A surface that mixes charged helical side chains with hydrophobic strand residues poses a double problem: a binder must cover the nonpolar parts without burying charges that have no partner. Such a site occurs on the ACT domain of the UPF0735 protein Csac_0995 from Caldicellulosiruptor saccharolyticus, here the target of an antibody Fv. All structures and binding effects are computational predictions, with no experimental measurement behind them.

Target sequence: TLALVLQDVPGILSKILNIISDTNANILTINQNIPLGGIATVTISIRTSDMTKSVKELIQEIERVDGVKKIEILGR

Starting Fv: VH: QVQLQQWGAGLLKPSETLSLTCAVYGVSLSKYFWYWIRQPPGKGLEWIGEIFVGVNADYNPSLKSRVTISVDTSKNQFSLKLSSVTAADTAVYYCARSDSYIGGKITFPLDIWGQGTMVTVSS VL: DIQMTQSPSSLSASVGDRVTITCRASQSVFDDLNWYQQKPGKAPKLLIYAASSLQSGVPSRFSGSGSGTDFTLTISSLQPEDFATYYCQQDNKVPDTFGQGTKLEIK

Co-folded model of the target and the binder:
């Protein structure tokens, strides 16, 4: 499994979840902190075993969404 | 000060299994993508595959049926196995790393390379 | 797979010349394009990442430009130590793919 940490503005999370869903990844948890100045930290844990794309490709697609300020990969 | 040191048998017969190990010094395996790349003599570079600890490896479709990349986090090493070799597998094999977070941006350049291991498959 | 085509395959130039090498991807790789230098008997060395970002420790005479499908590596004033083979590489889609290389010879 792989955890992603994202900084997001309101409304961007749905785009990110669609990208993840299109790769056939299983979303396990979503945790979003309270926004400060329109920026919130979101942690999304996914199961990658059935993905149709590589994790590298997924991360690159998410980074390109307008409103994604930072993305980190948390292994395990 | 990150260093990759690789080793393995350099002379094989057809049908044998190529086995190479890359030891990683100066950083933990868990933070980076790790790669195997090969280069036939006088030719260009070919990506073999990549691994991130805890995620299934990705392989070049042209090699996928014969290749396995594994990690051993207790030794801070990762390895390559390529089965059923032929003369076409003769190449210099490199291990490499990408730092997925350079300059505050997600990117996957191969910033650190091992010294290379020449593998010759006899005809 | 994304095919990466470099031009030229080889070139000769004199010390002090401005040299350009191009790389074309068969489909958009955005700015996910890296440049490497390789000298005989050695591993490749990263020069440029993300199309235009200069790797730490690489001389400023090296620069990269482009996005999408068309990319250029430029050496603004060629030095004797720049004799090498240069490769582009995309990291946008698995499998990562390299151009076939450009051999630079210095007269």
């Amino acid at each position: 499994t792989l955890a992603l940490v994202l900084q997001d503005v309101p409304g961007i999370l749905s785009k990110i979840l669609n990208i993840i869903s299109d790769t056939n990844a299983n979303i396990l948890t979503i945790n979003q902190n309270i926004p400060l100045g329109g920026i919130a930290t979101v942690t999304i844990s996914i199961r990658t075993s059935d993905m149709t794309k590589s994790v590298k490709e997924l991360i690159q697609e998410i980074e390109r969404v307008d409103g994604v300020k930072k993305i980190e990969i948390l292994g395990r | 000060q990150v260093q990759l040191q690789q080793w393995g048998a350099g002379l094989l017969k057809p049908s044998e299994t190529l086995s190479l190990t890359c030891a990683v010094y100066g950083v933990s395996l868990s933070k980076y993508f790790w790669y195997w790349i090969r280069q036939p003599p006088g030719k260009g570079l070919e990506w073999i595959g990549e691994i991130f600890v805890g995620v299934n490896a990705d392989y070049n479709p042209s090699l996928k049926s014969r290749v396995t990349i594994s990690v051993d986090t207790s030794k801070n090493q990762f390895s390559l196995k390529l089965s059923s070799v032929t003369a076409a597998d003769t190449a210099v094999y490199y291990c490499a790393r990408s730092d997925s977070y350079i300059g505050g941006k997600i990117t996957f350049p191969l910033d650190i390379w091992g010294q290379g291991t020449m593998v010759t498959v006899s005809s | 797979d994304i095919q990466m085509t470099q031009s030229p395959s080889s070139l000769s130039a004199s010390v002090g010349d401005r040299v350009t090498i191009t790389c074309r991807a068969s489909q958009s790789v955005f700015d996910d394009l890296n440049w490497y230098q390789q000298k005989p008997g050695k591993a490749p060395k990263l020069l440029i990442y993300a199309a235009s970002s200069l790797q730490s420790g690489v001389p400023s005479r090296f620069s990269g430009s482009g996005s999408g499908t068309d990319f250029t590596l430029t050496i603004s004033s060629l030095q004797p130590e720049d004799f090498a083979t240069y490769y582009c590489q995309q990291d946008n889609k698995v499998p990562d793919t390299f151009g076939q290389g450009t051999k630079l010879e210095i007269k």

Antibody residues are marked HC (heavy chain) or LC (light chain), and unmarked residues belong to the target. Numbering is sequential along each chain and follows no antibody scheme. Each mutant is made from and compared with the baseline, the best design so far.

HC F33I + HC E50D ranks lower than the starting design. In the baseline, HC F33 lies against K56 and I73, while HC E50 forms a salt bridge with K56. The mutant cannot be placed reliably, but a smaller hydrophobe and a shorter acid may enclose the lysine less well.

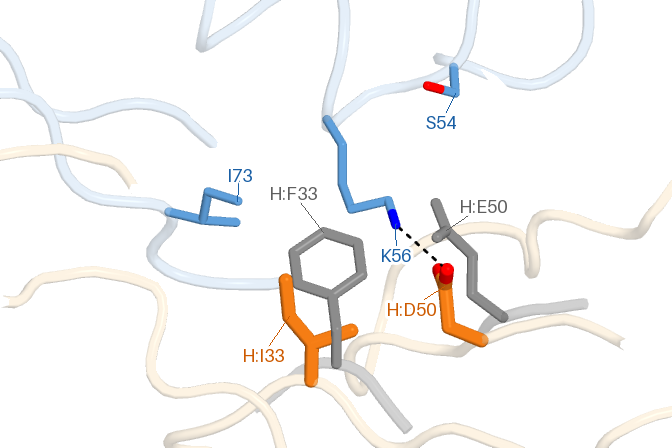
HC F33I + HC E50D near target S54, K56 and I73, with old side chains in gray, new ones in orange and target residues in blue. Each close-up shows one of several predicted models, with close polar atoms joined by dashes; a bond that most other predictions lack is treated as absent in the text.

HC I106A + LC V94S is predicted to be tolerated, without displacing the baseline. Alanine keeps the isoleucine's contact with E63 but loses I59, I71 and the backbone hydrogen bond to E63. Serine gives up packing against E57 while preserving the backbone hydrogen bond to it. Elsewhere, HC F52 leaves L2, and a new hydrogen bond from HC Y35 to K56 may offset these losses.

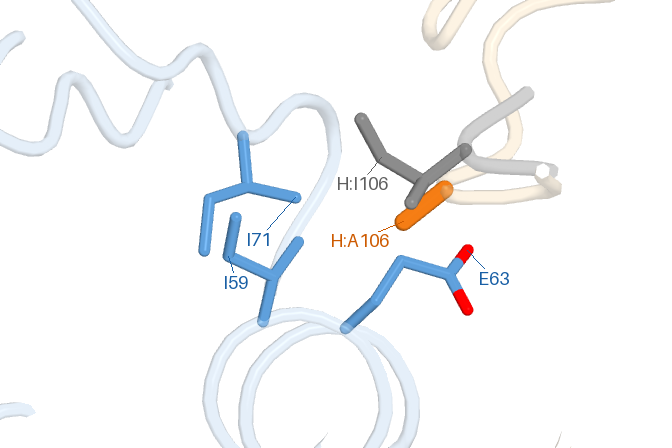
HC I106A with target I59, E63 and I71.

With HC D58L + LC F30Q, the modelled interaction gets much weaker. HC D58 originally rests against S54, and LC F30 against R64. No dependable arrangement emerges for the mutant. Leucine may suit the polar serine poorly, and glutamine lacks the aromatic face that can support an arginine.

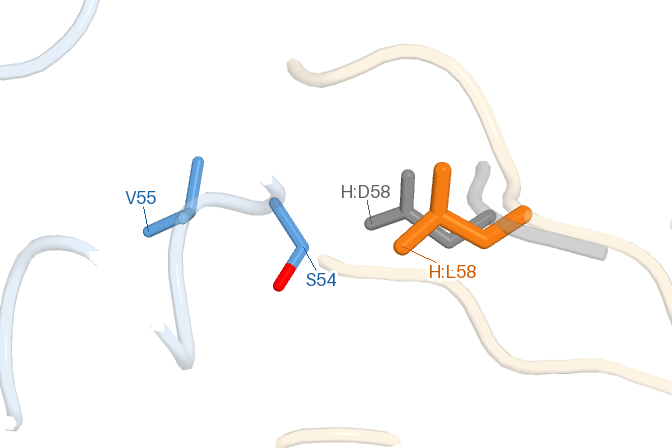
HC D58L beside target S54 and V55.

HC D58H + LC D96A is predicted to destabilize the complex severely. Histidine replaces the neighbour of S54, and alanine removes a carboxylate that pairs with K56. Losing that salt bridge is a plausible cause, although the new contacts are uncertain and the two effects cannot be separated.

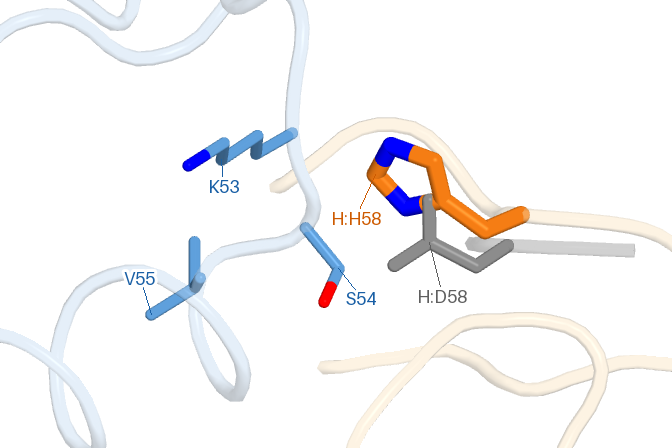
HC D58H near target K53, S54 and V55.

For HC F108S + LC D32L, the predicted effect is strongly negative. In the baseline, HC F108 covers K56 and Q60, and LC D32 pairs with the charge of R64. Serine cannot fill the space of a phenyl ring, nor can leucine form a salt bridge. Either could matter, as the mutant yields no trustworthy complex to inspect.

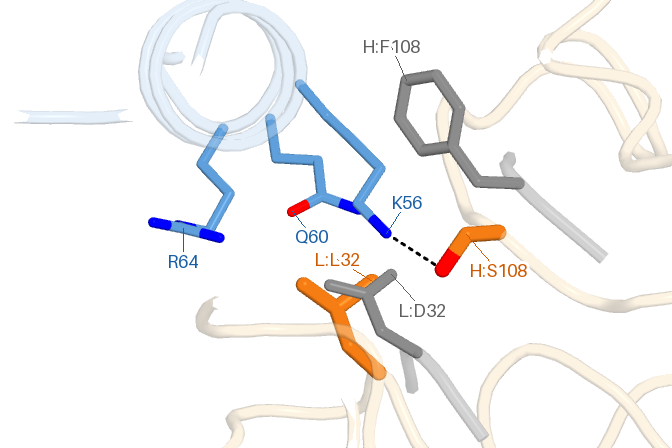
HC F108S + LC D32L with target K56, Q60 and R64.

HC Y35W + LC D96E ranks far lower. Both positions adjoin K56, which HC Y35 only grazes and LC D96 holds in a salt bridge. The mutant's geometry is unresolved. Because charge is conserved, the result suggests that a larger ring or a longer acid fits poorly around the lysine.

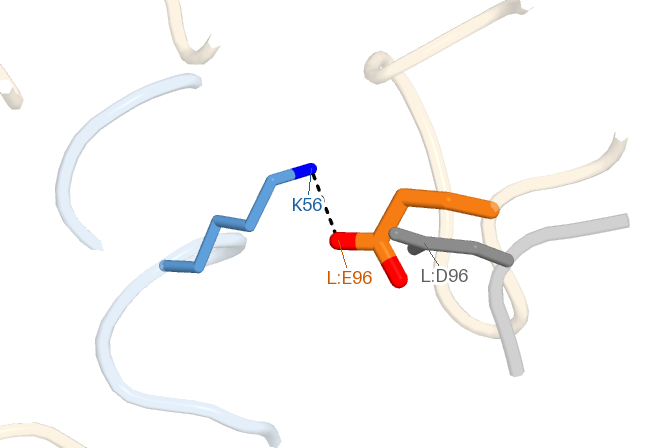
LC D96E beside target K56.

LC D32E + LC D91N leaves the ranking essentially unchanged and is not carried forward. Glutamate loses the salt bridge to R64 and only brushes that residue and Q60. Asparagine keeps the hydrogen bond to Q60, as expected for a bond made through the backbone. New hydrogen bonds join HC Y35 to K56 and LC N92 to R64, while HC Y101 leaves K70. The R64 salt bridge thus appears replaceable.

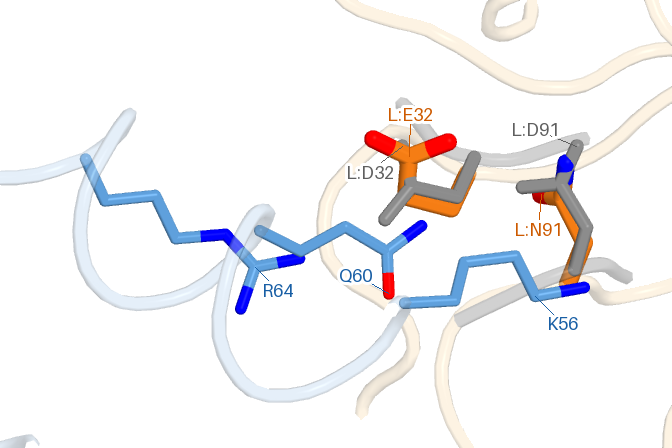
LC D91N + LC D32E near target K56, Q60 and R64.

HC N56Y + HC I106V is predicted to be damaging. HC N56 starts at the edge of the site near S49, and HC I106 lies across I59, E63 and I71. The new contacts cannot be assigned. Since the earlier mutant containing HC I106A is tolerated, the bulky tyrosine is a likelier cause than the modest trim to valine.

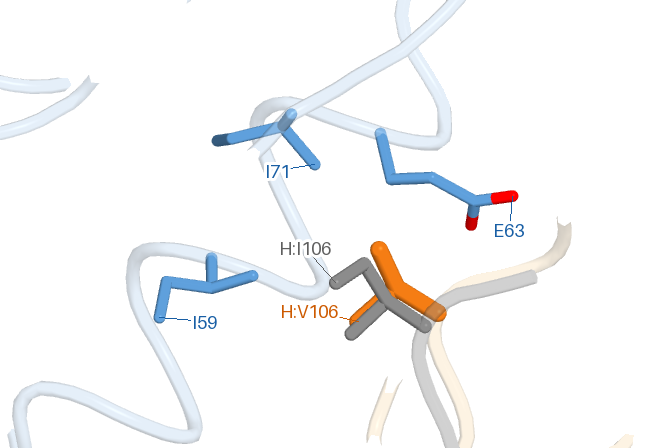
HC I106V with target I59, E63 and I71.

The predicted effect of LC F30Y + LC K93S is neutral, so the starting design remains the baseline. Tyrosine rests on R64 as phenylalanine does, and serine, like lysine, hardly reaches E57. The preserved aromatic ring probably explains why so little changes.

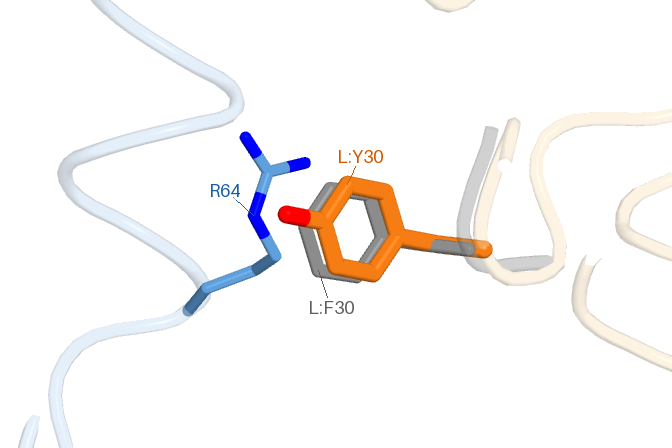
LC F30Y beside target R64.

LC D32Y + LC N92H is predicted to be advantageous and becomes the baseline. LC Y32 exchanges the salt bridge for packing against Q60 and R64. LC H92 hydrogen-bonds to Q60, where asparagine only skims E57, Q60 and R64. In addition, HC Y35 gains a hydrogen bond to K56 and LC K93 a salt bridge with E57, while LC V94 loses its backbone bond to E57. Closer engagement of Q60, by a ring and a polar partner together, may explain the gain.

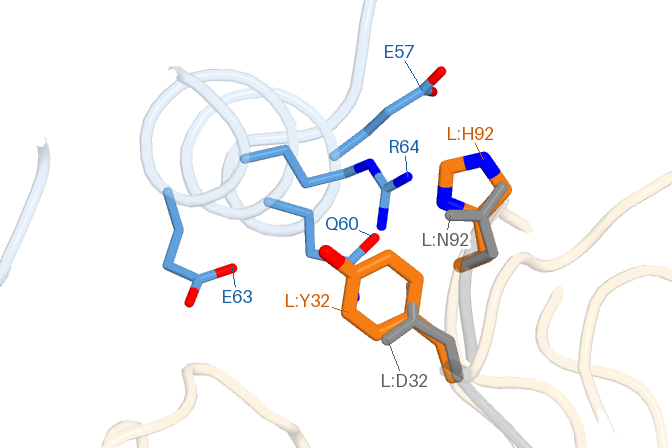
LC D32Y + LC N92H with target E57, Q60, E63 and R64.

On adding HC S100Y + HC G103E, the modelled interaction gets stronger, and both mutations are kept. Within CDR-H3, HC S100 contacts only I73, whereas tyrosine spans I59, E72 and I73 and hydrogen-bonds to the I73 backbone. HC Y101 gains a bond to the K69 backbone, and HC I106 adds contact with Q60 and a backbone bond to E63. LC Y32 loses its packing against R64, and LC K93 its salt bridge. Neither HC G103 nor HC E103 contacts the target consistently, so the tyrosine bridging helix and strand is the likelier contributor, though it is not tested alone.

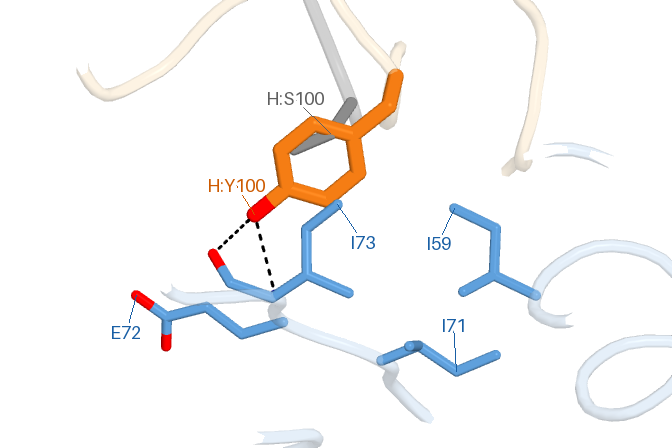
HC S100Y among target I59, I71, E72 and I73.

HC F33I + LC F30H ranks far below this baseline. Packing against K56 and I73 dwindles to a glancing contact between isoleucine and K56, and histidine scarcely meets R64. HC F52 also loses L2, and the main-chain hydrogen bond between HC G54 and T1 disappears. A new bond from LC Y32 to R64 apparently cannot make up for the reduced aromatic coverage.

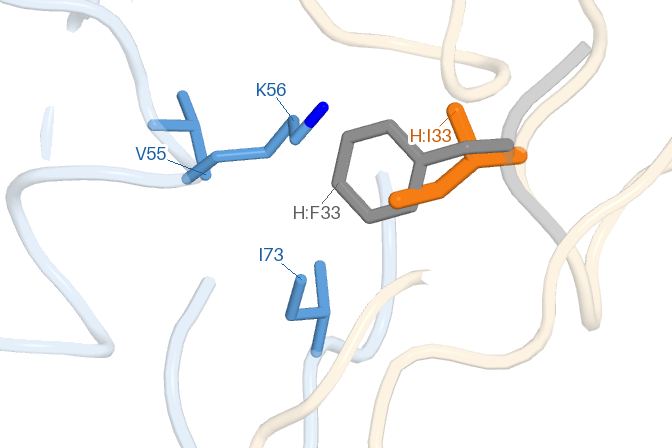
HC F33I near target V55, K56 and I73.

HC K31G + HC G104R ranks about level with the baseline and is not retained. Neither HC K31 nor its replacement has a lasting target contact, and arginine, like the glycine before it, only grazes E63. LC Y32 gains a hydrogen bond to R64, but the mutated positions seem too peripheral to matter much.

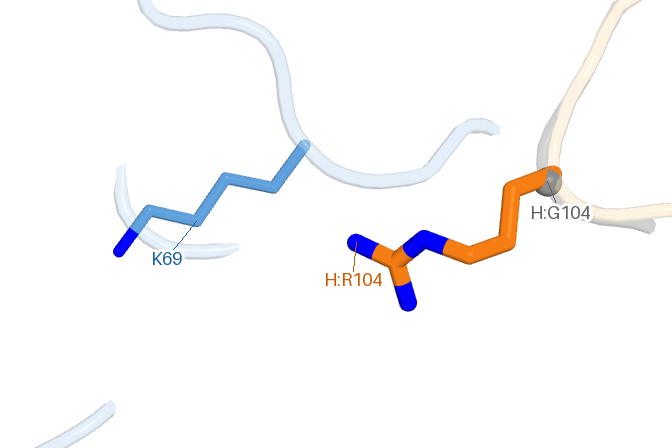
HC G104R with target K69.

HC V55Y + LC D96E is predicted to be highly damaging. Tyrosine trades the valine's contact with L2 for packing against target T48, V55 and I73 and hydrogen bonds to the backbones of T1 and L74. Glutamate keeps the K56 salt bridge, and LC Y32 bonds to R64. These contacts do not explain the decline. The tyrosine may displace CDR-H2, since HC F52 loses L2 and HC G54 loses T1, but LC D96E also occurs in an earlier mutant that ranks far lower.

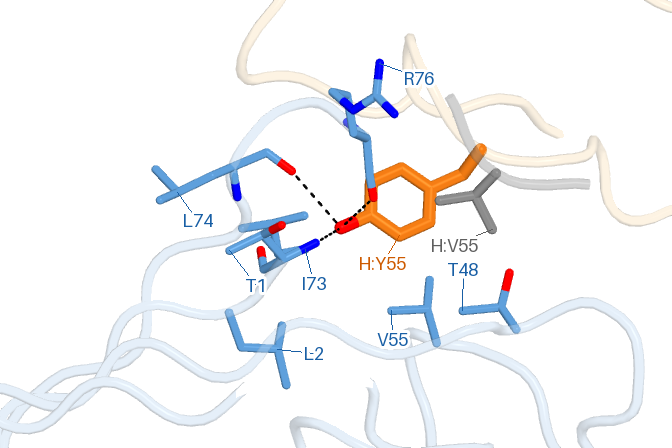
HC V55Y among target T1, L2, T48, V55, I73 and L74.

HC K105R + LC F30Y has no appreciable predicted effect, and the baseline stands. Arginine stays as marginal to E63 as lysine is, and LC Y32 picks up a hydrogen bond to R64. LC Y30 again preserves the packing against R64, suggesting that either ring serves there.

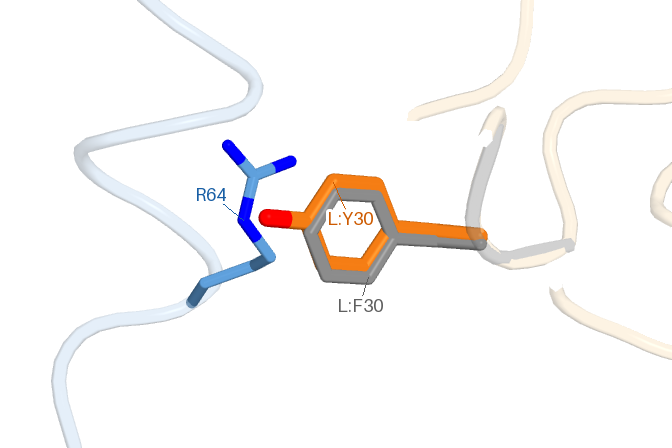
LC F30Y next to target R64.

HC F52L + HC D58E is predicted to destabilize the complex. The phenyl ring covers L2, I73 and L74, whereas leucine only brushes target L2 and V55. Glutamate maintains the contact with S54. HC V55 shifts from L2 to target V55, HC Y100 loses I59 and HC Y101 loses its bond to K69, although LC Y32 regains packing against R64. Poorer filling of the hydrophobic patch is a reasonable explanation, but the longer acid may contribute.

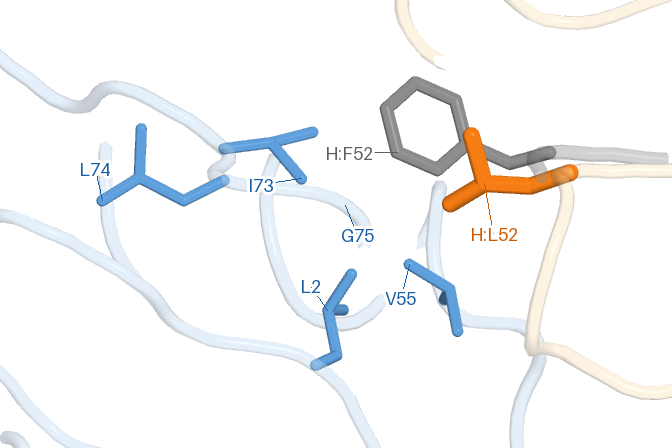
HC F52L near target L2, V55, I73, L74 and G75.

The best design overall carries HC S100Y + HC G103E + LC D32Y + LC N92H. It ranks far higher than the start, and its interface is predicted with moderate confidence.

Final Fv: VH: QVQLQQWGAGLLKPSETLSLTCAVYGVSLSKYFWYWIRQPPGKGLEWIGEIFVGVNADYNPSLKSRVTISVDTSKNQFSLKLSSVTAADTAVYYCARSDYYIEGKITFPLDIWGQGTMVTVSS VL: DIQMTQSPSSLSASVGDRVTITCRASQSVFDYLNWYQQKPGKAPKLLIYAASSLQSGVPSRFSGSGSGTDFTLTISSLQPEDFATYYCQQDHKVPDTFGQGTKLEIK

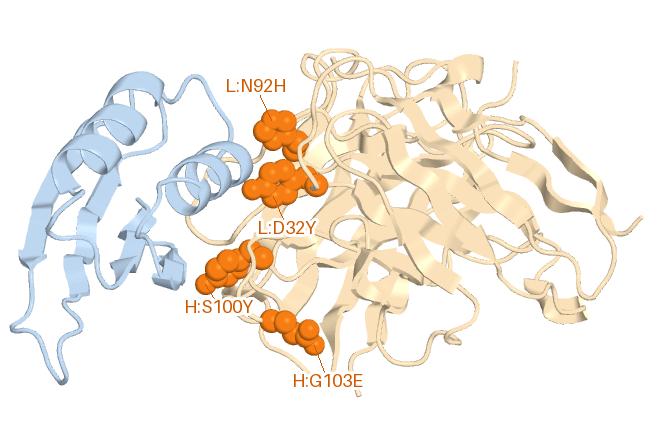
The final complex, with the target in pale blue, the binder in pale orange and side chains that differ from the start as orange spheres.

The predictions favor a binder that surrounds K56 with the acids HC E50 and LC D96 and the rings of HC F33 and HC F108. The hydrophobic strand surface suits an aromatic at HC F52 beside a compact HC V55. In CDR-H3, HC Y100 reaches from I59 to I73 and supplies a hydrogen bond to the target backbone. At Q60, the preferred combination is a ring and a hydrogen-bonding partner, LC Y32 and LC H92, while R64 accepts either LC F30 or LC Y30 and appears not to need a salt bridge.

Because the mutations come in pairs, individual assignments remain inferences. The predictions disfavor shrinking the central aromatics, removing or resizing the acids around K56, replacing HC D58, and adding bulk at HC Y35, HC V55 or HC N56. There is more latitude at HC K31, HC G104, HC K105 and LC K93, where the mutations tried bring no evident predicted gain or loss.